Client: The target is bacterial endopeptidase La.

Target sequence: MKGKKSLVLTGSLGEVMKESAGAALSYVRSQTQKFGIPEDFYEHNDIHIHIPSGAIPKDGPSAGVAICTALVSLLTSRPVRGDLAMTGEITLRGLVLPVGGIKEKVLAAHLASIKYVILPRRNAKDLKEISEDVKQQIKFVLVERIDEIIDFALKDGVK

Starting minibinder: QRRRFLFGLYKAAARLIFQRIILAHFARAPPGETPEEVFRRAEPELQRRLAALRARFEARRRALQ

Consultant: All structures and outcomes here are predictions, with no measured affinities behind them.

Client: The first trial changes the binder's Gln19 to Asn. What happens?

Consultant: Predicted affinity falls sharply. Gln19, in the first helix, lies against the target's Ala85 and Met86 and hydrogen bonds to the Met86 backbone. With Asn, the binder cannot be placed reliably. The amide remains but is one carbon closer in, so it may no longer reach.

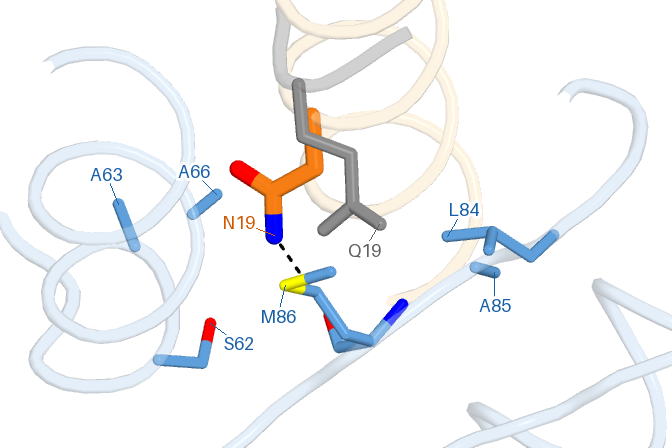
Gln19 to Asn near the target's Ala85 and Met86, with the old side chain gray, the new one orange and target residues blue. These views use one predicted model apiece and draw its polar contacts as dashes; the text follows the consensus of the predictions, so the two can differ.

Client: What about Ala12 to Arg with Pro35 to Met?

Consultant: That brings a large fall in predicted affinity and no dependable binding arrangement. Ala12 sits against the target's Glu104 and Lys105, while Pro35, in the second helix, nestles among its Asn45, Ile47, Leu71 and Leu74. Longer side chains could crowd either site.

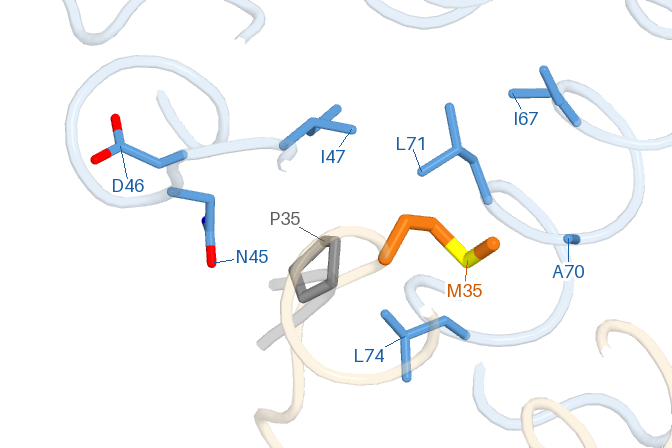
Pro35 to Met, laid onto the earlier pose, near the target's Ile47, Leu71 and Leu74.

Client: And Gln19 to Glu?

Consultant: Predicted affinity falls steeply. Glu touches the target's Ala66 but loses Ala85 and Met86, hydrogen bond included. It has Gln's length, yet is charged and cannot donate a hydrogen bond. Alongside Asn, this suggests the site needs both reach and a neutral amide.

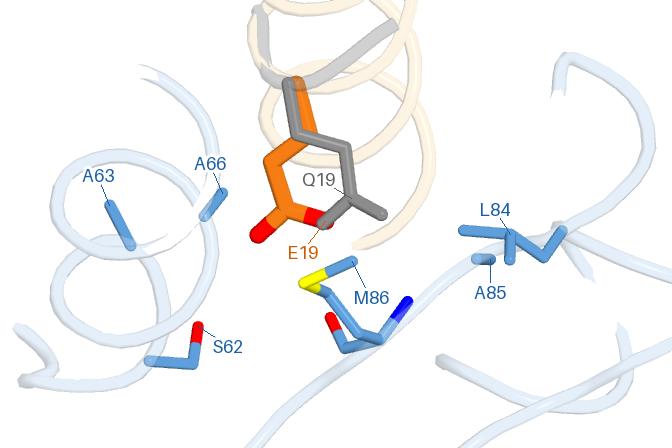
Gln19 to Glu near the target's Ala66, Ala85 and Met86.

Client: How do Phe26 to Arg and Glu43 to Thr fare together?

Consultant: Predicted affinity falls a long way, and the binder's position becomes uncertain. Phe26 covers the target's Ala70, Leu71 and Leu74, a greasy patch unlikely to welcome a charge. Glu43 hydrogen bonds to the target's His50, which Thr may not reach. Either replacement could be responsible.

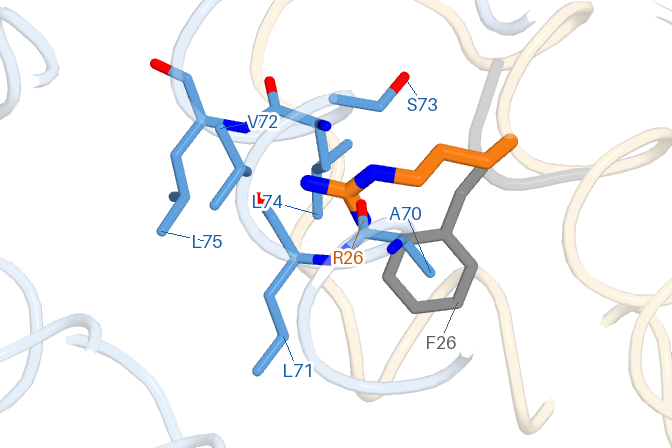
Phe26 to Arg, laid onto the earlier pose, near the target's Ala70, Leu71 and Leu74.

Client: What comes of Ala12 to Pro with Glu36 to Met?

Consultant: The fall in predicted affinity is large, with no trustworthy complex to inspect. Proline may distort the first helix where it meets the target's Glu104 and Lys105. Met would remove a negative charge near the target's Asp46 and alter the contact with its His48, but that effect is not isolated.

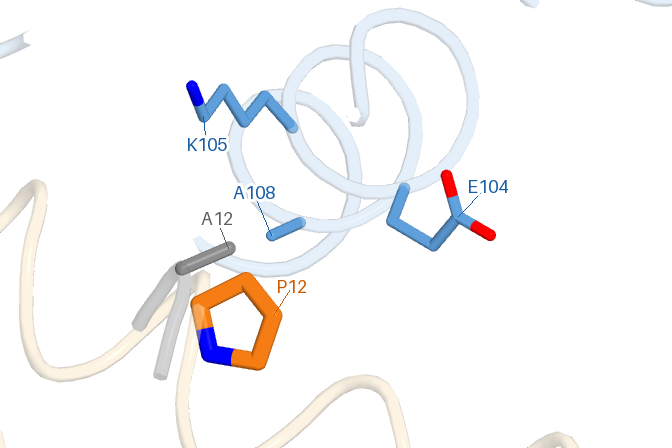
Ala12 to Pro near the target's Glu104, Lys105 and Ala108.

Client: And Ala13 to Leu with Glu33 to Gln?

Consultant: Predicted affinity rises, and this design becomes the incumbent. Ala13 only grazes the target's Ala108, whereas Leu rests against it. Position 33, in the loop, just brushes the target's Leu74 either way. Elsewhere, Leu16 loses the target's Ala85, and Phe39 its His48. Better hydrophobic coverage is a plausible cause, though removing Glu33's charge may also matter.

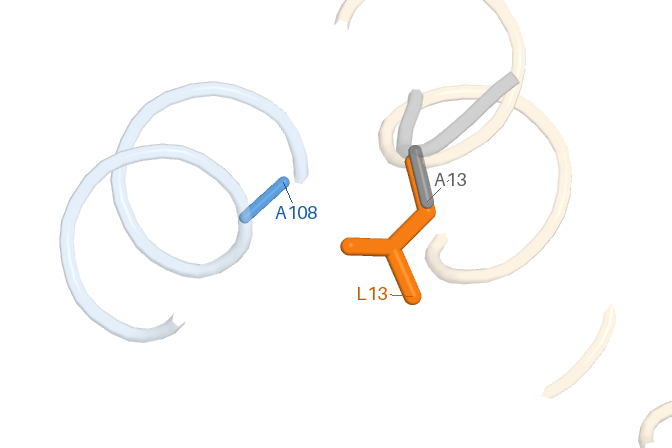
Ala13 to Leu beside the target's Ala108.

Client: On that incumbent, what do Leu16 to Tyr and Phe18 to Tyr do?

Consultant: Predicted affinity falls, so neither is kept. Leu16 touches the target's Ala108; Tyr extends this to Ala85, Lys105, Ala109 and Ile114, and hydrogen bonds to the Lys105 backbone. Tyr18 retains Phe's contacts with the target's Ile51 and Ile56. However, Ala12 loses the target's Glu104, and Arg20 a hydrogen bond to its Gly82 backbone. Crowding or a buried hydroxyl might outweigh the added contacts.

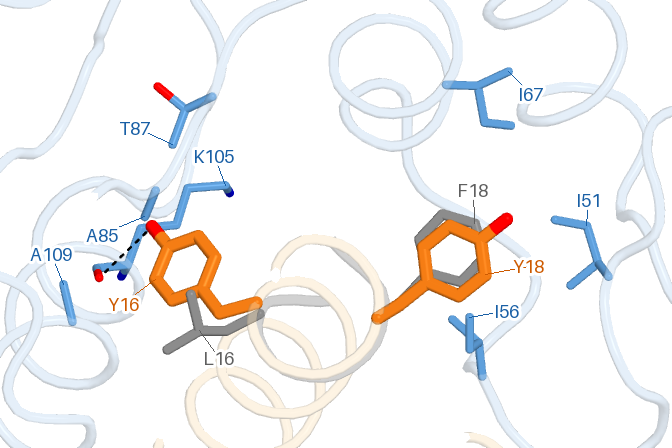
Leu16 to Tyr and Phe18 to Tyr near the target's Ile51, Ile56, Ala85 and Lys105.

Client: What about Thr34 to Phe, in the loop?

Consultant: Predicted affinity holds about level, and the incumbent stays. Thr hardly meets the target's Leu74, while Phe leans on its Asn45. Gains elsewhere, including Leu46 against the target's Pro52, may be offset by losses such as Arg54's hydrogen bond to its Gly54 backbone.

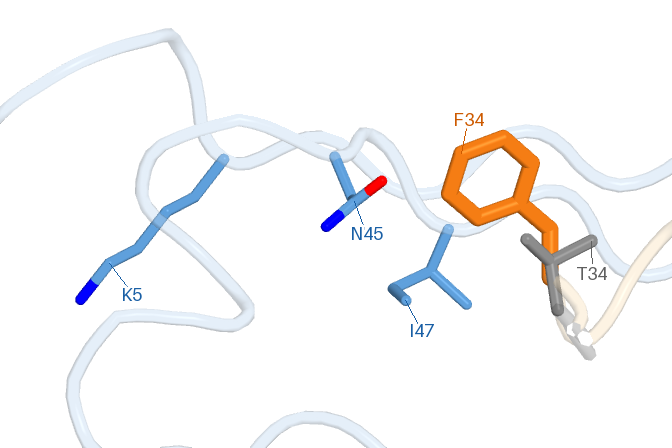
Thr34 to Phe near the target's Lys5, Asn45 and Ile47.

Client: And Ala27 to Ser?

Consultant: Predicted affinity rises, making this the new incumbent. Ala27, at the end of the first helix, touches the target's Pro79 and Val80. Ser gives up Pro79 but hydrogen bonds to the Val80 backbone, while its own backbone bonds to the target's Lys159. A small hydroxyl seems to suit this spot, even though Arg20 loses its bond to the target's Gly82.

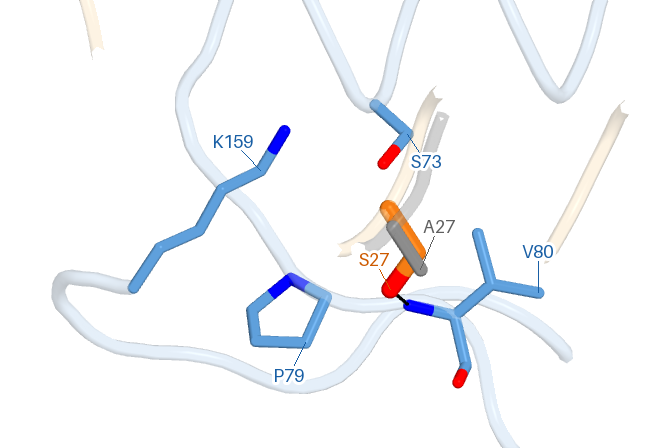
Ala27 to Ser near the target's Pro79, Val80 and Lys159.

Client: With Ser27 in place, how do Lys11 to Phe and Gln47 to Asn fare?

Consultant: There is little change in predicted affinity, so neither carries forward. Position 11 moves from the target's Pro57 to its Lys58, and Asn47 keeps Gln's contact with its Pro52. Arg15's salt bridge to the target's Asp59 disappears, among other contacts, which suggests it is not essential.

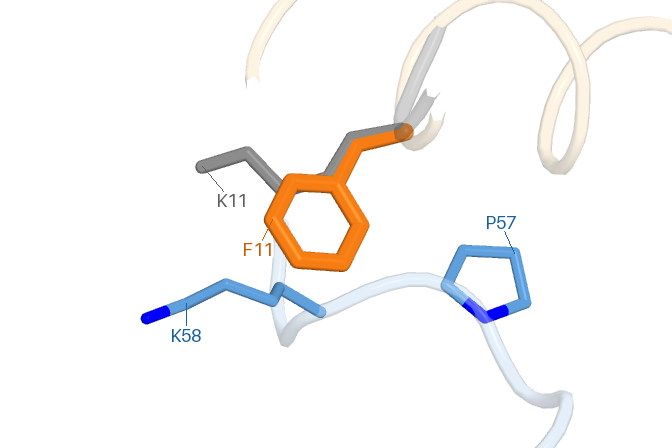
Lys11 to Phe near the target's Pro57 and Lys58.

Client: What does Leu50 to Tyr do?

Consultant: Predicted affinity stays much the same, as does the incumbent. Both side chains lie against the target's Ala55 and Ile56 from the second helix. The ring apparently fits but finds no new partner, and Tyr10, Phe18 and Phe39 on the binder lose some contact.

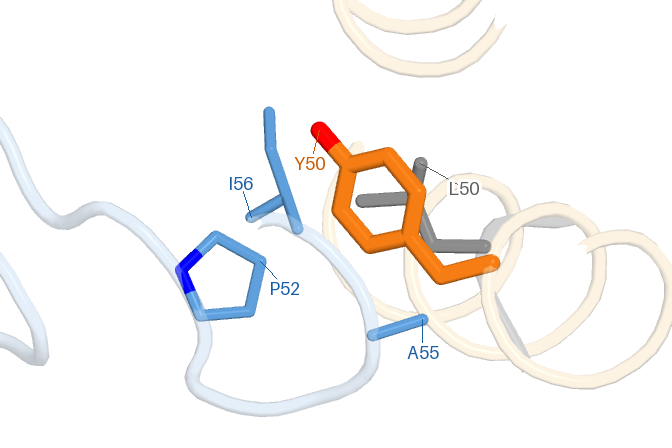
Leu50 to Tyr near the target's Pro52, Ala55 and Ile56.

Client: And Phe18 to Trp?

Consultant: Predicted affinity is essentially unchanged, so Phe remains. Trp keeps the target's Ile51 and Ile56 and also reaches its Ile67. Meanwhile, Gln19 trades the target's Ala85 for Ala66, and Phe39 loses its Ile51. The larger ring seems to redistribute the packing without improving it.

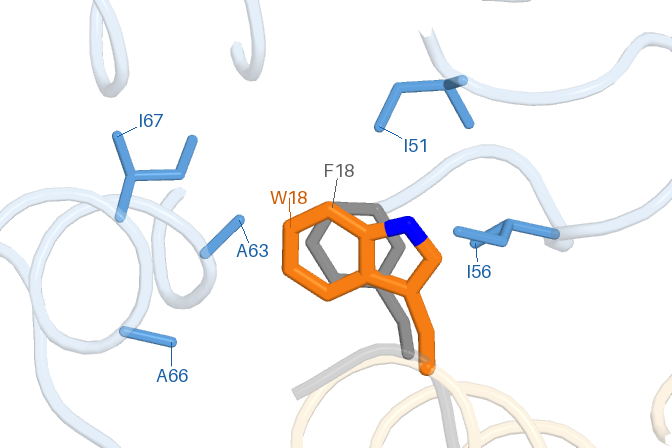
Phe18 to Trp near the target's Ile51, Ile56 and Ile67.

Client: What about Tyr10 to Trp?

Consultant: The incumbent stands, as predicted affinity hardly moves. Either ring rests against the target's Pro57. Aromatic faces pair well with proline, and Tyr presumably offers enough surface already.

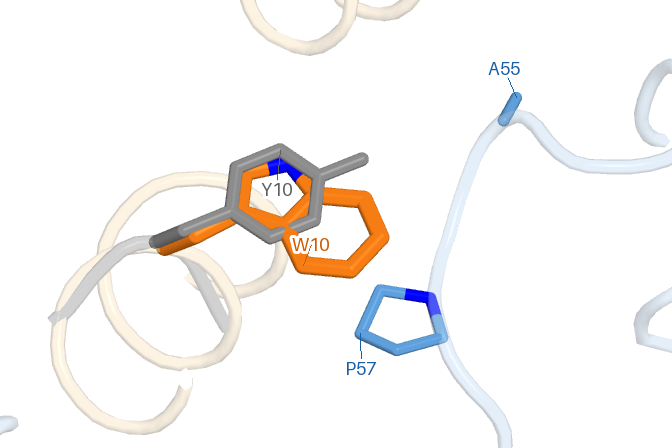
Tyr10 to Trp near the target's Ala55 and Pro57.

Client: How does Ile22 to Val fare?

Consultant: It makes no real difference to predicted affinity and is not adopted. Both residues only skim the target's Ala70, so trimming a carbon probably removes little from the interface.

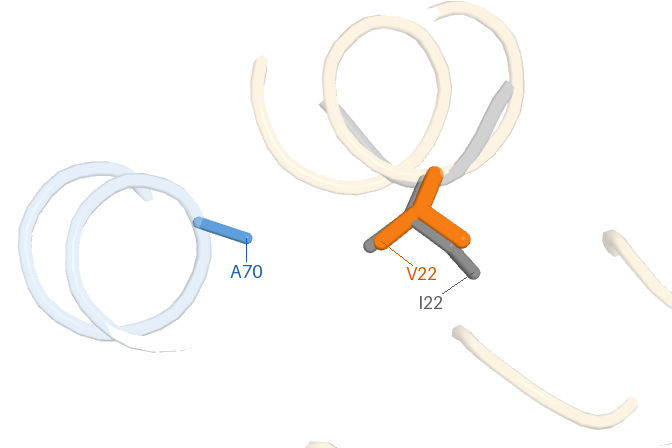
Ile22 to Val beside the target's Ala70.

Client: And Leu16 to Asn with Ala29 to Gly?

Consultant: Predicted affinity falls heavily, and no convincing docked structure emerges. Asn puts a polar amide where Leu meets the target's nonpolar Ala108. Ala29 makes only glancing contact with the target's Leu74 and Lys159, but Gly could loosen the binder's loop. The two effects cannot be separated.

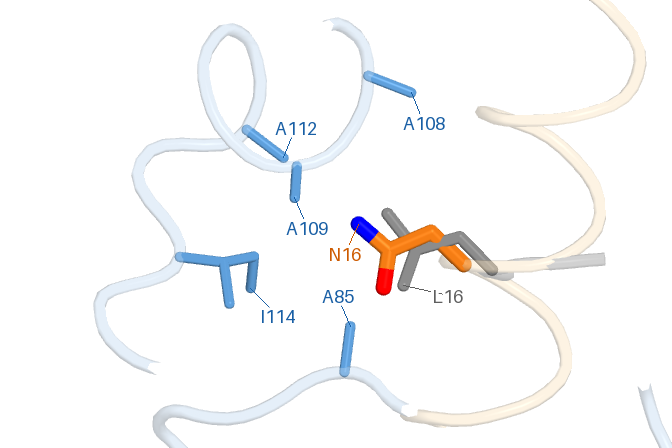
Leu16 to Asn near the target's Ala85, Ala108 and Ile114.

Client: What comes of Glu36 to Asp?

Consultant: Predicted affinity is about even, so Glu stays. In the incumbent, Glu36 touches and hydrogen bonds to the target's His48. The shorter Asp keeps the contact without the bond, suggesting that this bond contributes little.

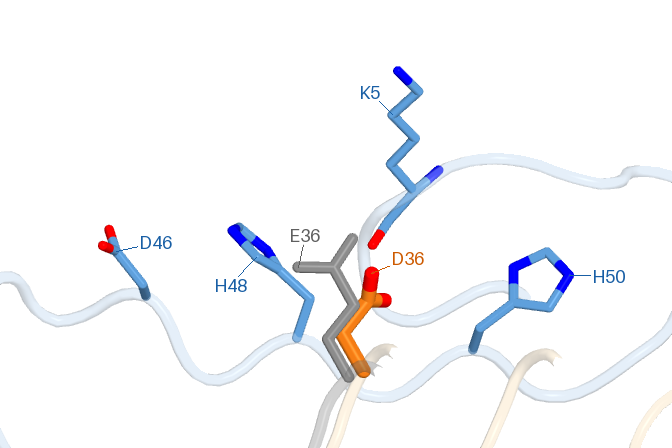
Glu36 to Asp near the target's Asp46, His48 and His50.

Client: What about Leu9 to Ile with Ser27 to Asn?

Consultant: Predicted affinity falls markedly. Leu9 spans the target's Leu107, Ala108 and Leu111; Ile keeps only Leu107 of these and adds Glu104. Asn27 retains the hydrogen bond to the target's Val80 backbone and touches its Pro79, but loses the bond to Lys159. Either poorer fit could be the cause, and new contacts elsewhere do not compensate.

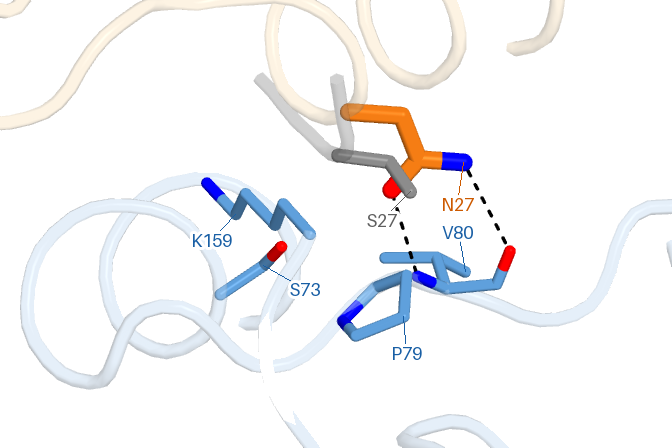
Ser27 to Asn near the target's Pro79, Val80 and Lys159.

Client: And Phe18 to Trp with Phe39 to Leu?

Consultant: Predicted affinity remains near the incumbent's, and neither is kept. Trp18 again adds the target's Ile67, while Leu39 keeps its Ile49 but loses Ile51. Since Trp alone is also neutral, Leu appears adequate at 39, at least beside the larger ring.

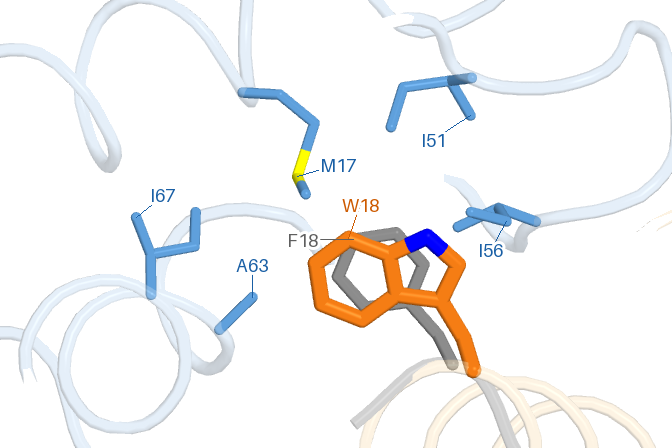
Phe18 to Trp near the target's Ile51, Ile56 and Ile67.

Client: Which design comes out best overall?

Consultant: The one carrying Ala13 to Leu, Ala27 to Ser and Glu33 to Gln. Its predicted affinity is far above the starting design's, and its interface is modelled with confidence.

Final sequence: QRRRFLFGLYKALARLIFQRIILAHFSRAPPGQTPEEVFRRAEPELQRRLAALRARFEARRRALQ

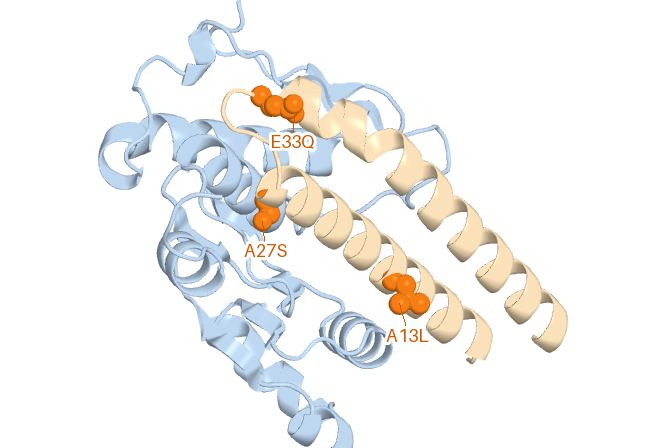
The final complex, with the target pale blue, the binder pale orange and the replaced side chains as orange spheres.

Client: So what does this target want from a binder?

Consultant: The predictions favor hydrophobic coverage with precisely placed polar groups. Single replacements give the clearest evidence: Gln19 for the target's Met86 backbone, and Ser27 for its Val80 backbone.

In the first helix, the favored design sets Leu9, Leu13 and Leu16 against the target's helix around Ala108, with a small Ala12 alongside. Phe18 meets the target's Ile51 and Ile56, while Leu23 and Phe26 cover its surface around Ala70. The second helix adds Pro35 by the target's Leu71 and Leu74, and Phe39 by its Ile49 and Ile51. These preferences are less certain, coming largely from paired replacements or contacts alone.

Larger aromatics at binder positions 10, 18, 34 and 50 are tolerated without predicted gain, so extra contact is not enough. Above all, the predictions favor avoiding Asn or Glu at 19. More tentatively, they argue against Arg or Pro at 12, Asn or Tyr at 16, a charge at 26, and combining Ile9 with Asn27.